# Nanobody against Thioredoxin-2: a design review, mutation by mutation

The target is bacterial Thioredoxin-2, and the binder is a nanobody of 119 residues. Binding and structure here both come from a prediction model's computations; no assay has measured either.

Target sequence, Thioredoxin-2: MMKENNSCAQVNSEQELVSALKENNKVIALFYASWCPFCSRFLPVFKKQAESREGRFLLVRDDEESIGGKYSVQVFPTVLFFENVVVAKRLDGKAGSGIQEKQLVEFINSCSLI

Starting binder sequence, nanobody: QVQLVESGGGLVQPGGSLRLSCAASGFTLSDYYNYWVRQAPGKGPEWLSHMSKDGSRTKYTDSVKGRFTISRDNAKNTLYLQMNSLKPDDTAVYYCVAFSGGEGGIEYWGQGTQVTVSS

Structure prediction before any mutation:
């Protein structure tokens, strides 16, 4: 079930993720876990970029690590760009430092969201 | 009033073992995710291991997996790190961290305990 919280919808299962990806041909998705301190710091940074871009940004909460493995997600946070349900670009977090805002902005600019 | 106090560090020879303790006061450890983090001189912090709030899940970074074991005694409100097969590269200050979880989560840190692995 997707929730729209002013900036970014969230999915909590692979079934929900696939459904969301079928609804929009270009999606930037953050894979994260509530137990991850680097994710805690990164979530507001990601949501800021999602503002005014409804449908293009998605939160994937993967606390059980049961979703990300299909997409080779091994570190949280990780940001994936999906085109037509297939991973087109990726920004993997670095263990011990996560993802910085500048990295995220550059990644988004490299994606063909139109 | 909130406090985490690490203990059990010291000098040990390569191949030796140590058990670190982290006693919490002013809050309940099992309401938080519990981490062990180490920082060697001139290096950034390394988040080694954590335990879920209910204790059912543990994770380890590759550098310590199989050698270090995280555990918690809820009755004593104390977190432990059993460190076996210690190597010189394990020399660092070891910190206990309690993390509330979620967006904007709160981190409580101890003051650290020194571990030195040297012949």
């Amino acid at each position: 079930m997707m929730k729209e919280n002013n900036s970014c919808a969230q999915v909590n299962s692979e079934q929900e993720l696939v459904s969301a990806l079928k609804e929009n041909n270009k999606v930037i998705a953050l894979f994260y876990a509530s137990w991850c301190p680097f994710c805690s710091r990164f979530l507001p940074v990601f949501k800021k970029q999602a503002e005014s871009r409804e449908g293009r940004f998605l939160l994937v909460r993967d606390d059980e690590e049961s979703i990300g493995g299909k997409y080779s997600v091994q570190v949280f946070p990780t940001v994936l760009f999906f085109e037509n349900v297939v991973v087109a670009k990726r920004l993997d977090g670095k263990a011990g430092s996560g993802i910085q805002e500048k990295q995220l902005v550059e990644f988004i600019n490299s994606c063909s969201l139109i | 009033q909130v406090q985490l106090v690490e203990s059990g560090g010291g000098l040990v020879q390569p191949g030796g073992s140590l058990r670190l303790s982290c006693a919490a006061s002013g809050f309940t450890l099992s309401d938080y995710y519990n981490y062990w983090v180490r920082q060697a001189p001139g290096k950034g912090p390394e988040w080694l291991s954590h335990m879920s709030k209910d204790g059912s899940r543990t994770k380890y970074t590759d550098s310590v997996k199989g050698r270090f074991t995280i555990s918690r005694d809820n009755a004593k409100n104390t977190l432990y790190l059993q460190m076996n097969s210690l190597k010189p590269d394990d020399t660092a200050v070891y910190y206990c961290v309690a993390f509330s979880g979620g967006e904007g989560g709160i981190e409580y840190w101890g003051q650290g305990t020194q571990v030195t692995v040297s012949s």

Residues are numbered sequentially along each chain as shown, not by an antibody scheme.

## The site and the starting interface

Thioredoxins are known for a redox-active pair of cysteines, here the target's Cys36 and Cys39. The binder sits over this region. The loop carrying the target's Ser34, Trp35 and Cys36 leads into a helix that begins around Pro37 and presents Phe38, Ser40 and Arg41. To one side lies an acidic loop with Asp63, Glu64 and Glu65.

In the starting model, the binder's CDR1 supplies Tyr33, which hydrogen-bonds to the target's Ser34, and Tyr35, whose side chain reaches the backbone of Trp35 and rests against Pro37. Framework Trp47 covers Pro37 and Phe38. From CDR2, His50 lies against Trp35, while Arg57 and Lys59 face the acidic loop. In CDR3, Phe99 touches Trp35, Cys36, Pro37 and Ser40. The glycine-rich stretch after it bonds through its backbone to Ser34 and Ser40, Glu103 pairs with Lys47, and Glu107 pairs with Arg41.

## Trial 1: Arg57 to lysine, Phe99 to methionine, Glu107 to tyrosine

This trial puts lysine in place of Arg57, methionine in place of Phe99 and tyrosine in place of Glu107. There is reason to expect that the trio makes binding to the target much weaker, so the starting design remains the template.

In the template, Arg57 lies against the target's Glu64, Phe99 fills the surface around Trp35 and Pro37, and Glu107 forms a salt bridge with Arg41. With all three changed, the model no longer settles on a placement for the binder, so the new contacts cannot be read. The mutation to tyrosine does remove the negative charge facing Arg41, but the trial cannot say which of the three matters most.

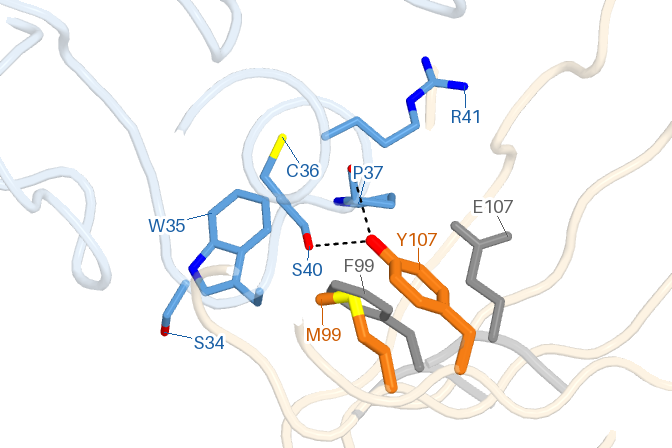
Methionine in place of Phe99 and tyrosine in place of Glu107, near the target's Trp35, Pro37 and Arg41; old side chains are gray, new ones orange and target residues blue. Here and below, any dashes link polar atoms that lie close in one sampled model; the discussion ignores those that don't recur across predictions.

## Trial 2: Phe99 to leucine

Here leucine stands in place of Phe99, alone. Versus the template, the mutant is predicted to bind much worse, and it is not carried forward.

Phe99 touches four target residues: Trp35, Cys36, Pro37 and Ser40. Leucine keeps only Pro37. The backbone hydrogen bonds from the binder's Gly104 and Gly105 to Ser40 disappear too. Leucine is also greasy, so the likely shortfall is the size and flat aromatic face of phenylalanine.

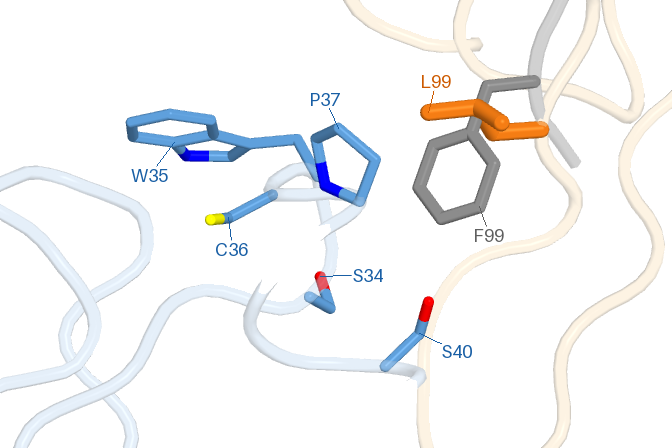
Leucine in place of Phe99, with the target's Trp35, Cys36, Pro37 and Ser40.

## Trial 3: Ser100 to threonine, Gly101 to serine, Gly102 to alanine

Three neighbours in CDR3 change together: threonine in place of Ser100, serine in place of Gly101 and alanine in place of Gly102. Predicted binding verdict for the trio in the binder: improved. It becomes the new template.

Residue 100 has no lasting contact before or after, and residue 101 only grazes the target. The clearest local change is at 102, where alanine keeps the backbone pairing with the target's Ser34 and adds contact with Tyr32, Ser34, Cys39 and Ser40. Nearby, Glu103 gives up Leu43 and Pro44 but gains hydrogen bonds to Tyr32 and Ser34, while Tyr33 exchanges its hydrogen bond to Ser34 for packing. A small methyl group filling space that glycine leaves empty may contribute, though the three mutations are not separated.

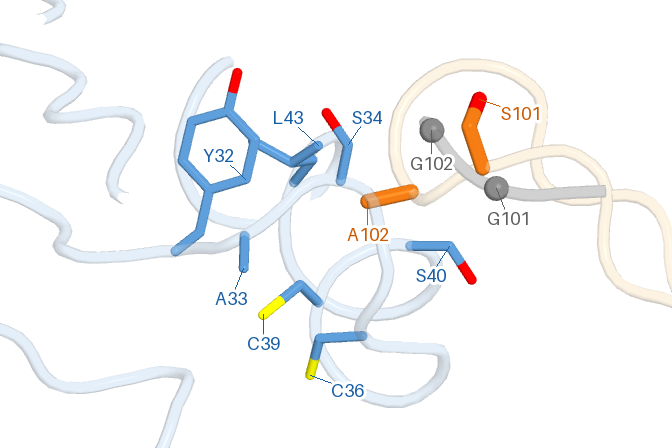
Alanine in place of Gly102 and serine in place of Gly101, beside the target's Tyr32, Ser34, Cys39 and Ser40.

## Trial 4: Arg57 to histidine

The mutation is histidine in place of Arg57 in CDR2. In our computational screen, it is predicted to weaken binding, and the template stands.

In the current template, Arg57 forms salt bridges with the target's Glu64 and Glu65. Histidine makes no lasting contact with the target at all. It is shorter than arginine and mostly uncharged at neutral pH, which probably makes it a poor partner for an acidic loop.

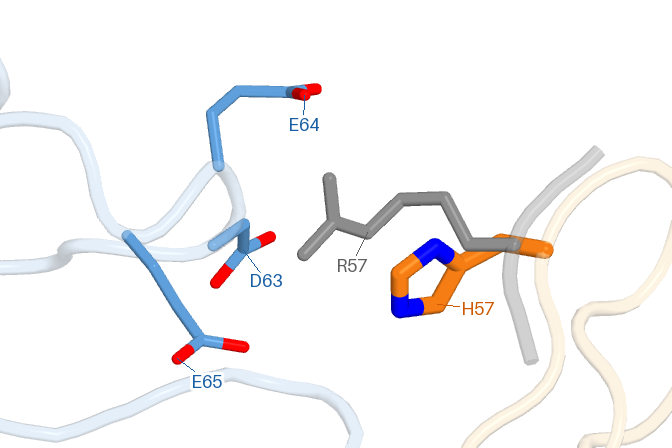
Histidine in place of Arg57, facing the target's Asp63, Glu64 and Glu65.

## Trial 5: His50 to leucine

Leucine replaces His50, also in CDR2. Bearing this substitution, the binder is predicted to bind the target more strongly, and leucine at 50 joins the template.

Both side chains rest against the target's Trp35, so the contact list barely registers the swap; the one recorded loss is between the binder's Trp47 and Phe38. The difference may lie in the quality of the contact: leucine is fully nonpolar and gives up less water than histidine when it is buried against a tryptophan.

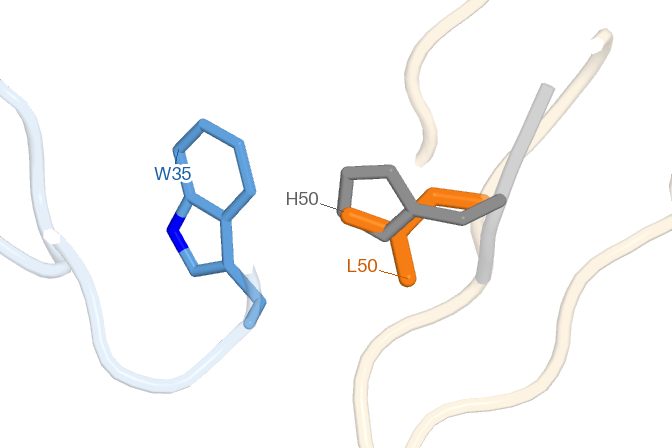
Leucine in place of His50, against the target's Trp35.

## Trial 6: Tyr35 to tryptophan

This trial places tryptophan in place of Tyr35 in CDR1. There is reason to expect that it makes binding to the target neither clearly stronger nor clearly weaker, and the template keeps its tyrosine.

Tyr35 hydrogen-bonds through its side chain to the backbone of the target's Trp35 and packs against Pro37. Tryptophan does both and also packs on the Trp35 side chain. Since it too is a large aromatic with a polar N–H group, it plausibly does the same job, and the extra contact brings no predicted gain.

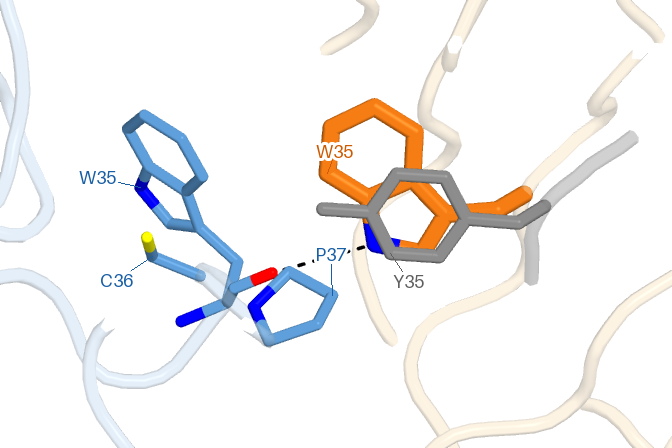
Tryptophan in place of Tyr35, with the target's Trp35, Cys36 and Pro37.

## Trial 7: Leu50 to tyrosine, Ala102 to tyrosine, Glu107 to proline

Tyrosine goes in place of both Leu50 and Ala102, and proline in place of Glu107. Versus the template, the triple mutant is predicted to bind much worse, and it is dropped.

In the template, Leu50 covers the target's Trp35, Ala102 nestles among Tyr32, Ser34, Cys39 and Ser40, and Glu107 pairs with Arg41. The triple mutant has no reliable placement, so its contacts say nothing. Tyrosine is far bulkier than the alanine it replaces in a closely packed spot, which is one possible cause among three.

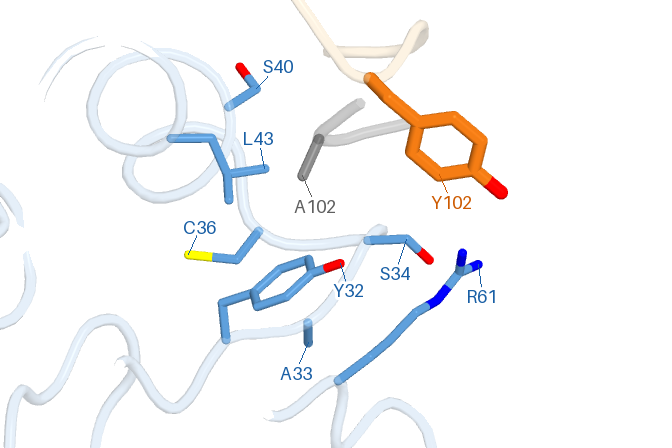
Tyrosine in place of Ala102, near the target's Tyr32, Ser34, Ser40 and Leu43.

## Trial 8: Tyr35 to histidine, Gly105 to aspartate

Histidine takes the place of Tyr35, and aspartate the place of Gly105. Predicted binding verdict for the pair in the binder: markedly worsened. The template does not change.

His35 still touches the target's Pro37 but loses the hydrogen bond to the Trp35 backbone. Asp105 makes no lasting contact, where Gly105 just brushed Ser40. Losses spread further: Arg57 leaves Glu64, Phe99 leaves Ser40, and Glu103 loses its hydrogen bond to Ser34. Trp47 regains Phe38, evidently too little to compensate. The missing hydrogen bond at 35 is a plausible contributor, but the pair is not resolved here.

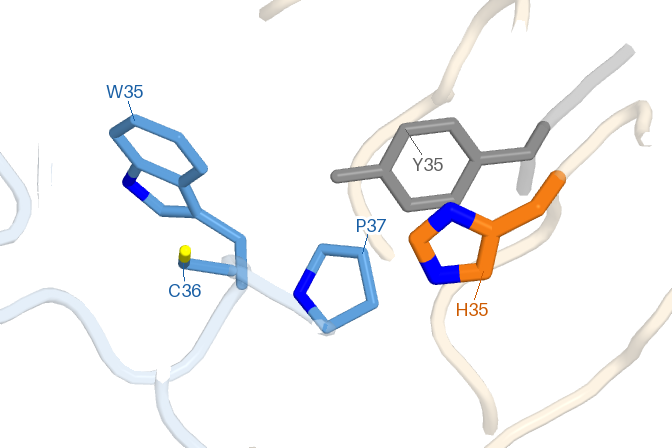
Histidine in place of Tyr35, with the target's Trp35, Cys36 and Pro37.

## Trial 9: Thr28 to leucine

Leucine stands in place of Thr28, at the edge of CDR1. In our computational screen, this is predicted to leave binding about unchanged, and it is not adopted.

Neither side chain has a lasting contact with the target. Elsewhere, the binder's Trp47 gains Phe38 while Arg57 loses Glu64. A near-neutral result fits a position away from the interface.

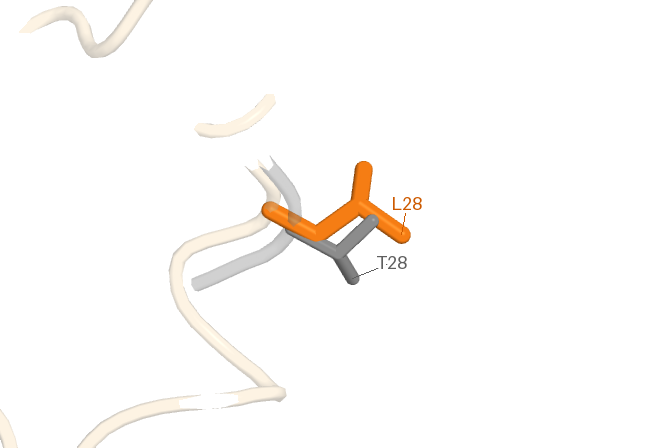
Leucine in place of Thr28, with no target residue close enough to be drawn.

## Trial 10: Thr28 to leucine, Gly104 to threonine

The same leucine in place of Thr28 now comes with threonine in place of Gly104 in CDR3. Bearing both substitutions, the binder is predicted to bind the target more strongly, and the pair enters the template.

The contacts do not explain this. Neither position touches the target steadily before or after, and the salt bridge from Arg57 to Glu64 is lost. Because leucine at 28 alone is about neutral, the gain points to threonine at 104 or to the two together. Threonine is less flexible than glycine, so a steadier CDR3 loop is a possible reason.

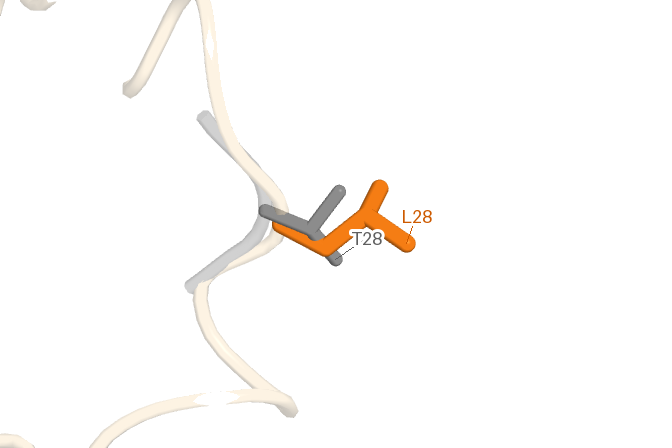
Leucine in place of Thr28, again with no target residue close enough to be drawn.

## Trial 11: Leu50 to methionine

Methionine replaces Leu50. There is reason to expect that it makes binding to the target neither stronger nor weaker to any clear degree, so leucine stays in the template.

Both side chains pack on the target's Trp35. They are nonpolar and similar in size, which probably makes them interchangeable here.

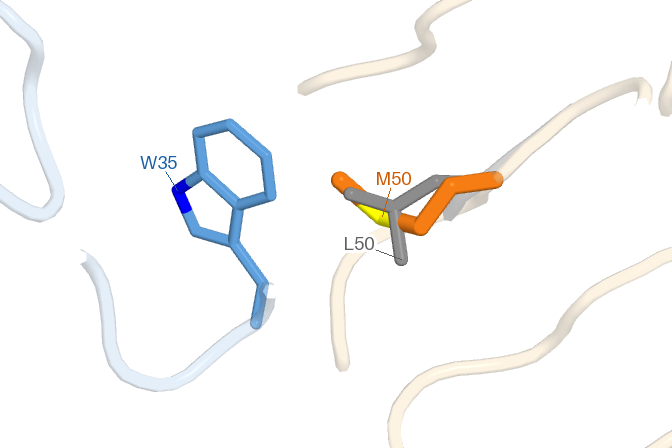
Methionine in place of Leu50, against the target's Trp35.

## Trial 12: Leu50 to tyrosine, Phe99 to glutamine

Tyrosine goes in place of Leu50 and glutamine in place of Phe99. Versus the template, the double mutant is predicted to bind much worse, and it is set aside.

Tyr50 still packs on the target's Trp35. Gln99 swaps all of Phe99's packing on Trp35, Cys36, Pro37 and Ser40 for one hydrogen bond to Ser40. Ala102 also loses Tyr32, and Glu103 its hydrogen bond to Ser34. A polar side chain is probably a poor replacement for an aromatic one on this surface, though tyrosine at 50 may share the blame.

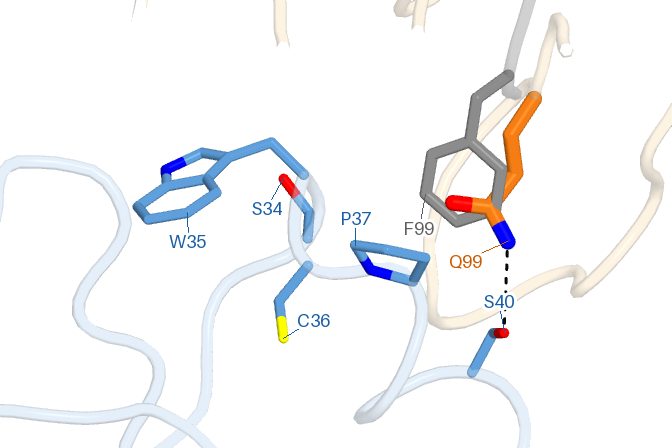
Glutamine in place of Phe99, with the target's Trp35, Cys36, Pro37 and Ser40.

## Trial 13: Ser101 to histidine

Histidine takes the place of Ser101 in CDR3. Predicted binding verdict for this mutation in the binder: worsened. Serine stays in the template.

Ser101 only grazes the target's Ser34, whereas His101 packs on it. That gain has a cost: Glu103 loses both its hydrogen bond to Ser34 and its packing there, even as Tyr33 gains a hydrogen bond to the same residue. The larger ring may be crowding Glu103 away.

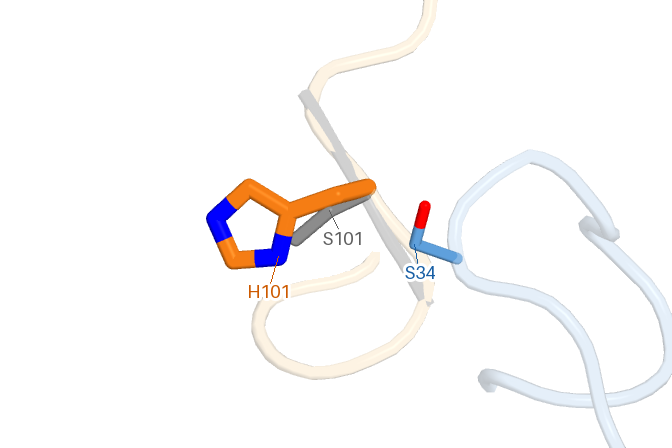
Histidine in place of Ser101, beside the target's Ser34.

## Trial 14: Asn34 to leucine, Leu50 to histidine, Ser101 to glycine

This trial combines leucine in place of Asn34, histidine in place of Leu50 and glycine in place of Ser101. In our computational screen, the trio is predicted to weaken binding, and the template holds.

Residue 34 has no lasting target contact either way, His50 still packs on the target's Trp35, and Gly101 grazes Ser34 much as serine does. Glu103 loses packing on Tyr32 and Ser34. Histidine at 50 undoes a swap that helped by itself in an earlier template, so it may account for part of the loss; the other shares are unknown.

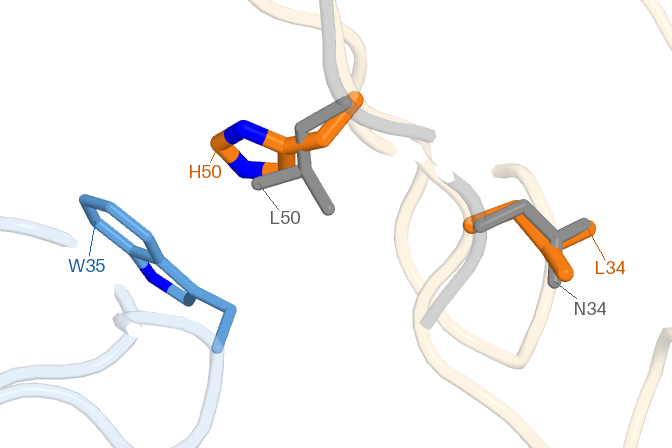
Histidine in place of Leu50 and leucine in place of Asn34, near the target's Trp35.

## Trial 15: Gly105 to arginine

Arginine replaces Gly105 in CDR3. Bearing this substitution, the binder is predicted to bind the target less strongly, and glycine is retained.

Gly105 barely meets the target's Ser40. Arg105 packs on it and hydrogen-bonds through its side chain to its backbone, while Ser101 gains packing on Ser34. Against these gains, the only recorded loss is Ala102's contact with Tyr32. The contacts therefore do not account well for the result; the cost of fitting a long, charged side chain where glycine sat is one possibility.

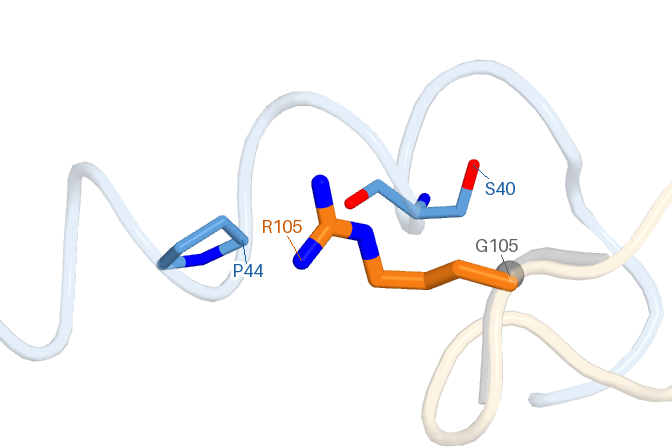
Arginine in place of Gly105, with the target's Ser40 and Pro44.

## Trial 16: Tyr33 to valine, Tyr35 to isoleucine, Glu107 to arginine

Valine goes in place of Tyr33, isoleucine in place of Tyr35 and arginine in place of Glu107. There is reason to expect that the trio makes binding to the target much weaker, and none of it is kept.

Val33 keeps the target's Trp35 but loses Ser34. Ile35 keeps Pro37 but cannot hydrogen-bond to the Trp35 backbone. Arg107 gains hydrogen bonds to the Pro37 backbone and to Ser40, and Leu50 gains Pro37, yet the prediction still falls sharply. Losing two aromatic, hydrogen-bonding side chains from CDR1 is a likely factor, without showing which counts more.

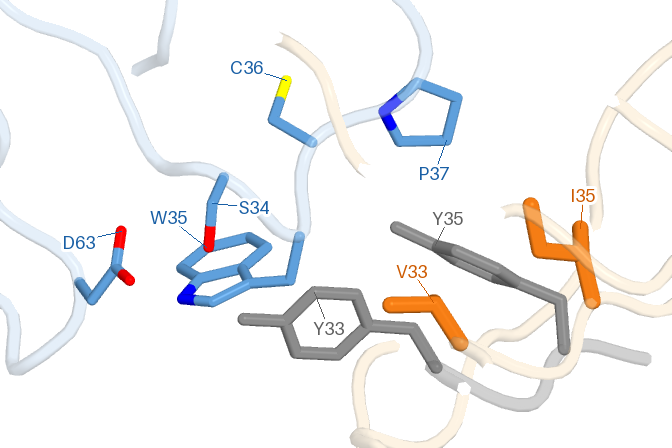
Valine in place of Tyr33 and isoleucine in place of Tyr35, with the target's Ser34, Trp35 and Pro37.

## Trial 17: Tyr35 to valine

Valine stands alone in place of Tyr35. Versus the template, the mutant is predicted to bind much worse, and tyrosine remains.

Val35 still packs on the target's Pro37, but the side-chain hydrogen bond to the Trp35 backbone is gone. Tyr33 also loses Ser34, and Arg57 its salt bridge with Glu65. Valine is small and has no polar group to offer, which probably explains much of the drop.

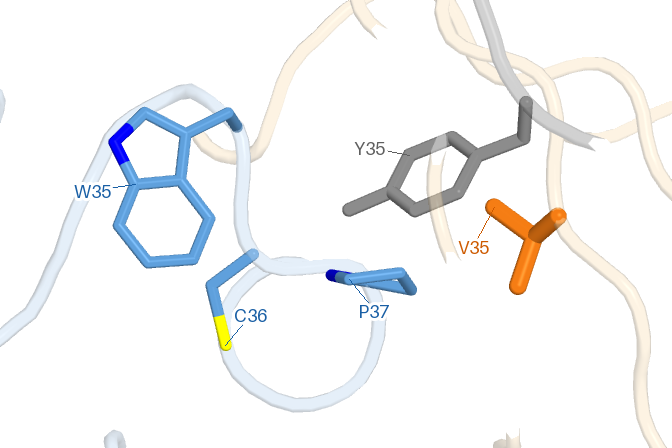
Valine in place of Tyr35, with the target's Trp35, Cys36 and Pro37.

## The best design

The best design overall is the template set in trial 10. It carries leucine at 28 and 50, threonine at 100 and 104, serine at 101 and alanine at 102, and its predicted binding is far stronger than the starting design's.

Best binder sequence, nanobody: QVQLVESGGGLVQPGGSLRLSCAASGFLLSDYYNYWVRQAPGKGPEWLSLMSKDGSRTKYTDSVKGRFTISRDNAKNTLYLQMNSLKPDDTAVYYCVAFTSAETGIEYWGQGTQVTVSS

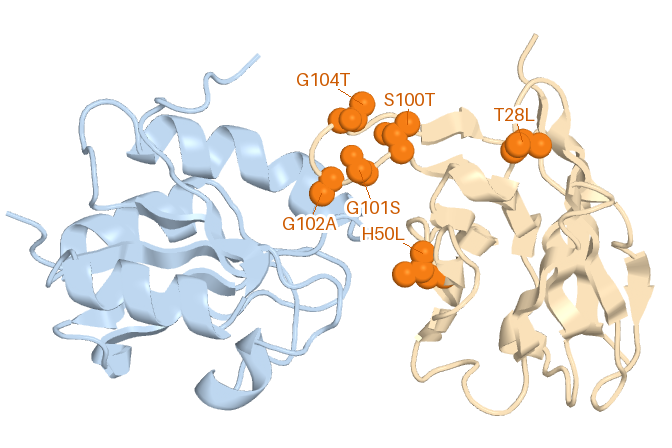
The whole complex, with the target in pale blue, the binder in pale orange and the side chains that differ from the start as orange spheres.

## What this target wants from a binder

The predictions favor an aromatic, nonpolar centre over the target's Trp35 and Pro37. Position 99 wants phenylalanine: leucine alone costs a great deal, and methionine and glutamine appear only in combinations that fail. Position 35 wants a large aromatic that can also hydrogen-bond to the Trp35 backbone. Tyrosine and tryptophan serve about equally, valine does not, and histidine and isoleucine fall in company with other mutations. Position 50 wants a flexible nonpolar side chain, leucine or methionine, rather than histidine; tyrosine there is never tested alone.

Toward the acidic loop, arginine at 57 is favored over histidine. Lysine at that position is seen only within a failed trio, so it remains open. Lys59, never varied, pairs with the target's Glu65 in the best model.

In CDR3, small residues suit the tight stretch near Ser34 and Ser40. Alanine at 102 arrives with a helpful trio, while histidine at 101 and arginine at 105 each weaken the prediction despite adding contacts of their own. Glu103, also never varied, bonds to Tyr32 and Ser34 and pairs with Arg61 in the best model, so mutations that disturb it deserve suspicion. Threonine at 104 looks useful without touching the target, though it is tested only alongside leucine at 28.

What to avoid, then, is trimming the aromatics, putting polar groups where Phe99 sits, and judging a mutation by its new contacts alone.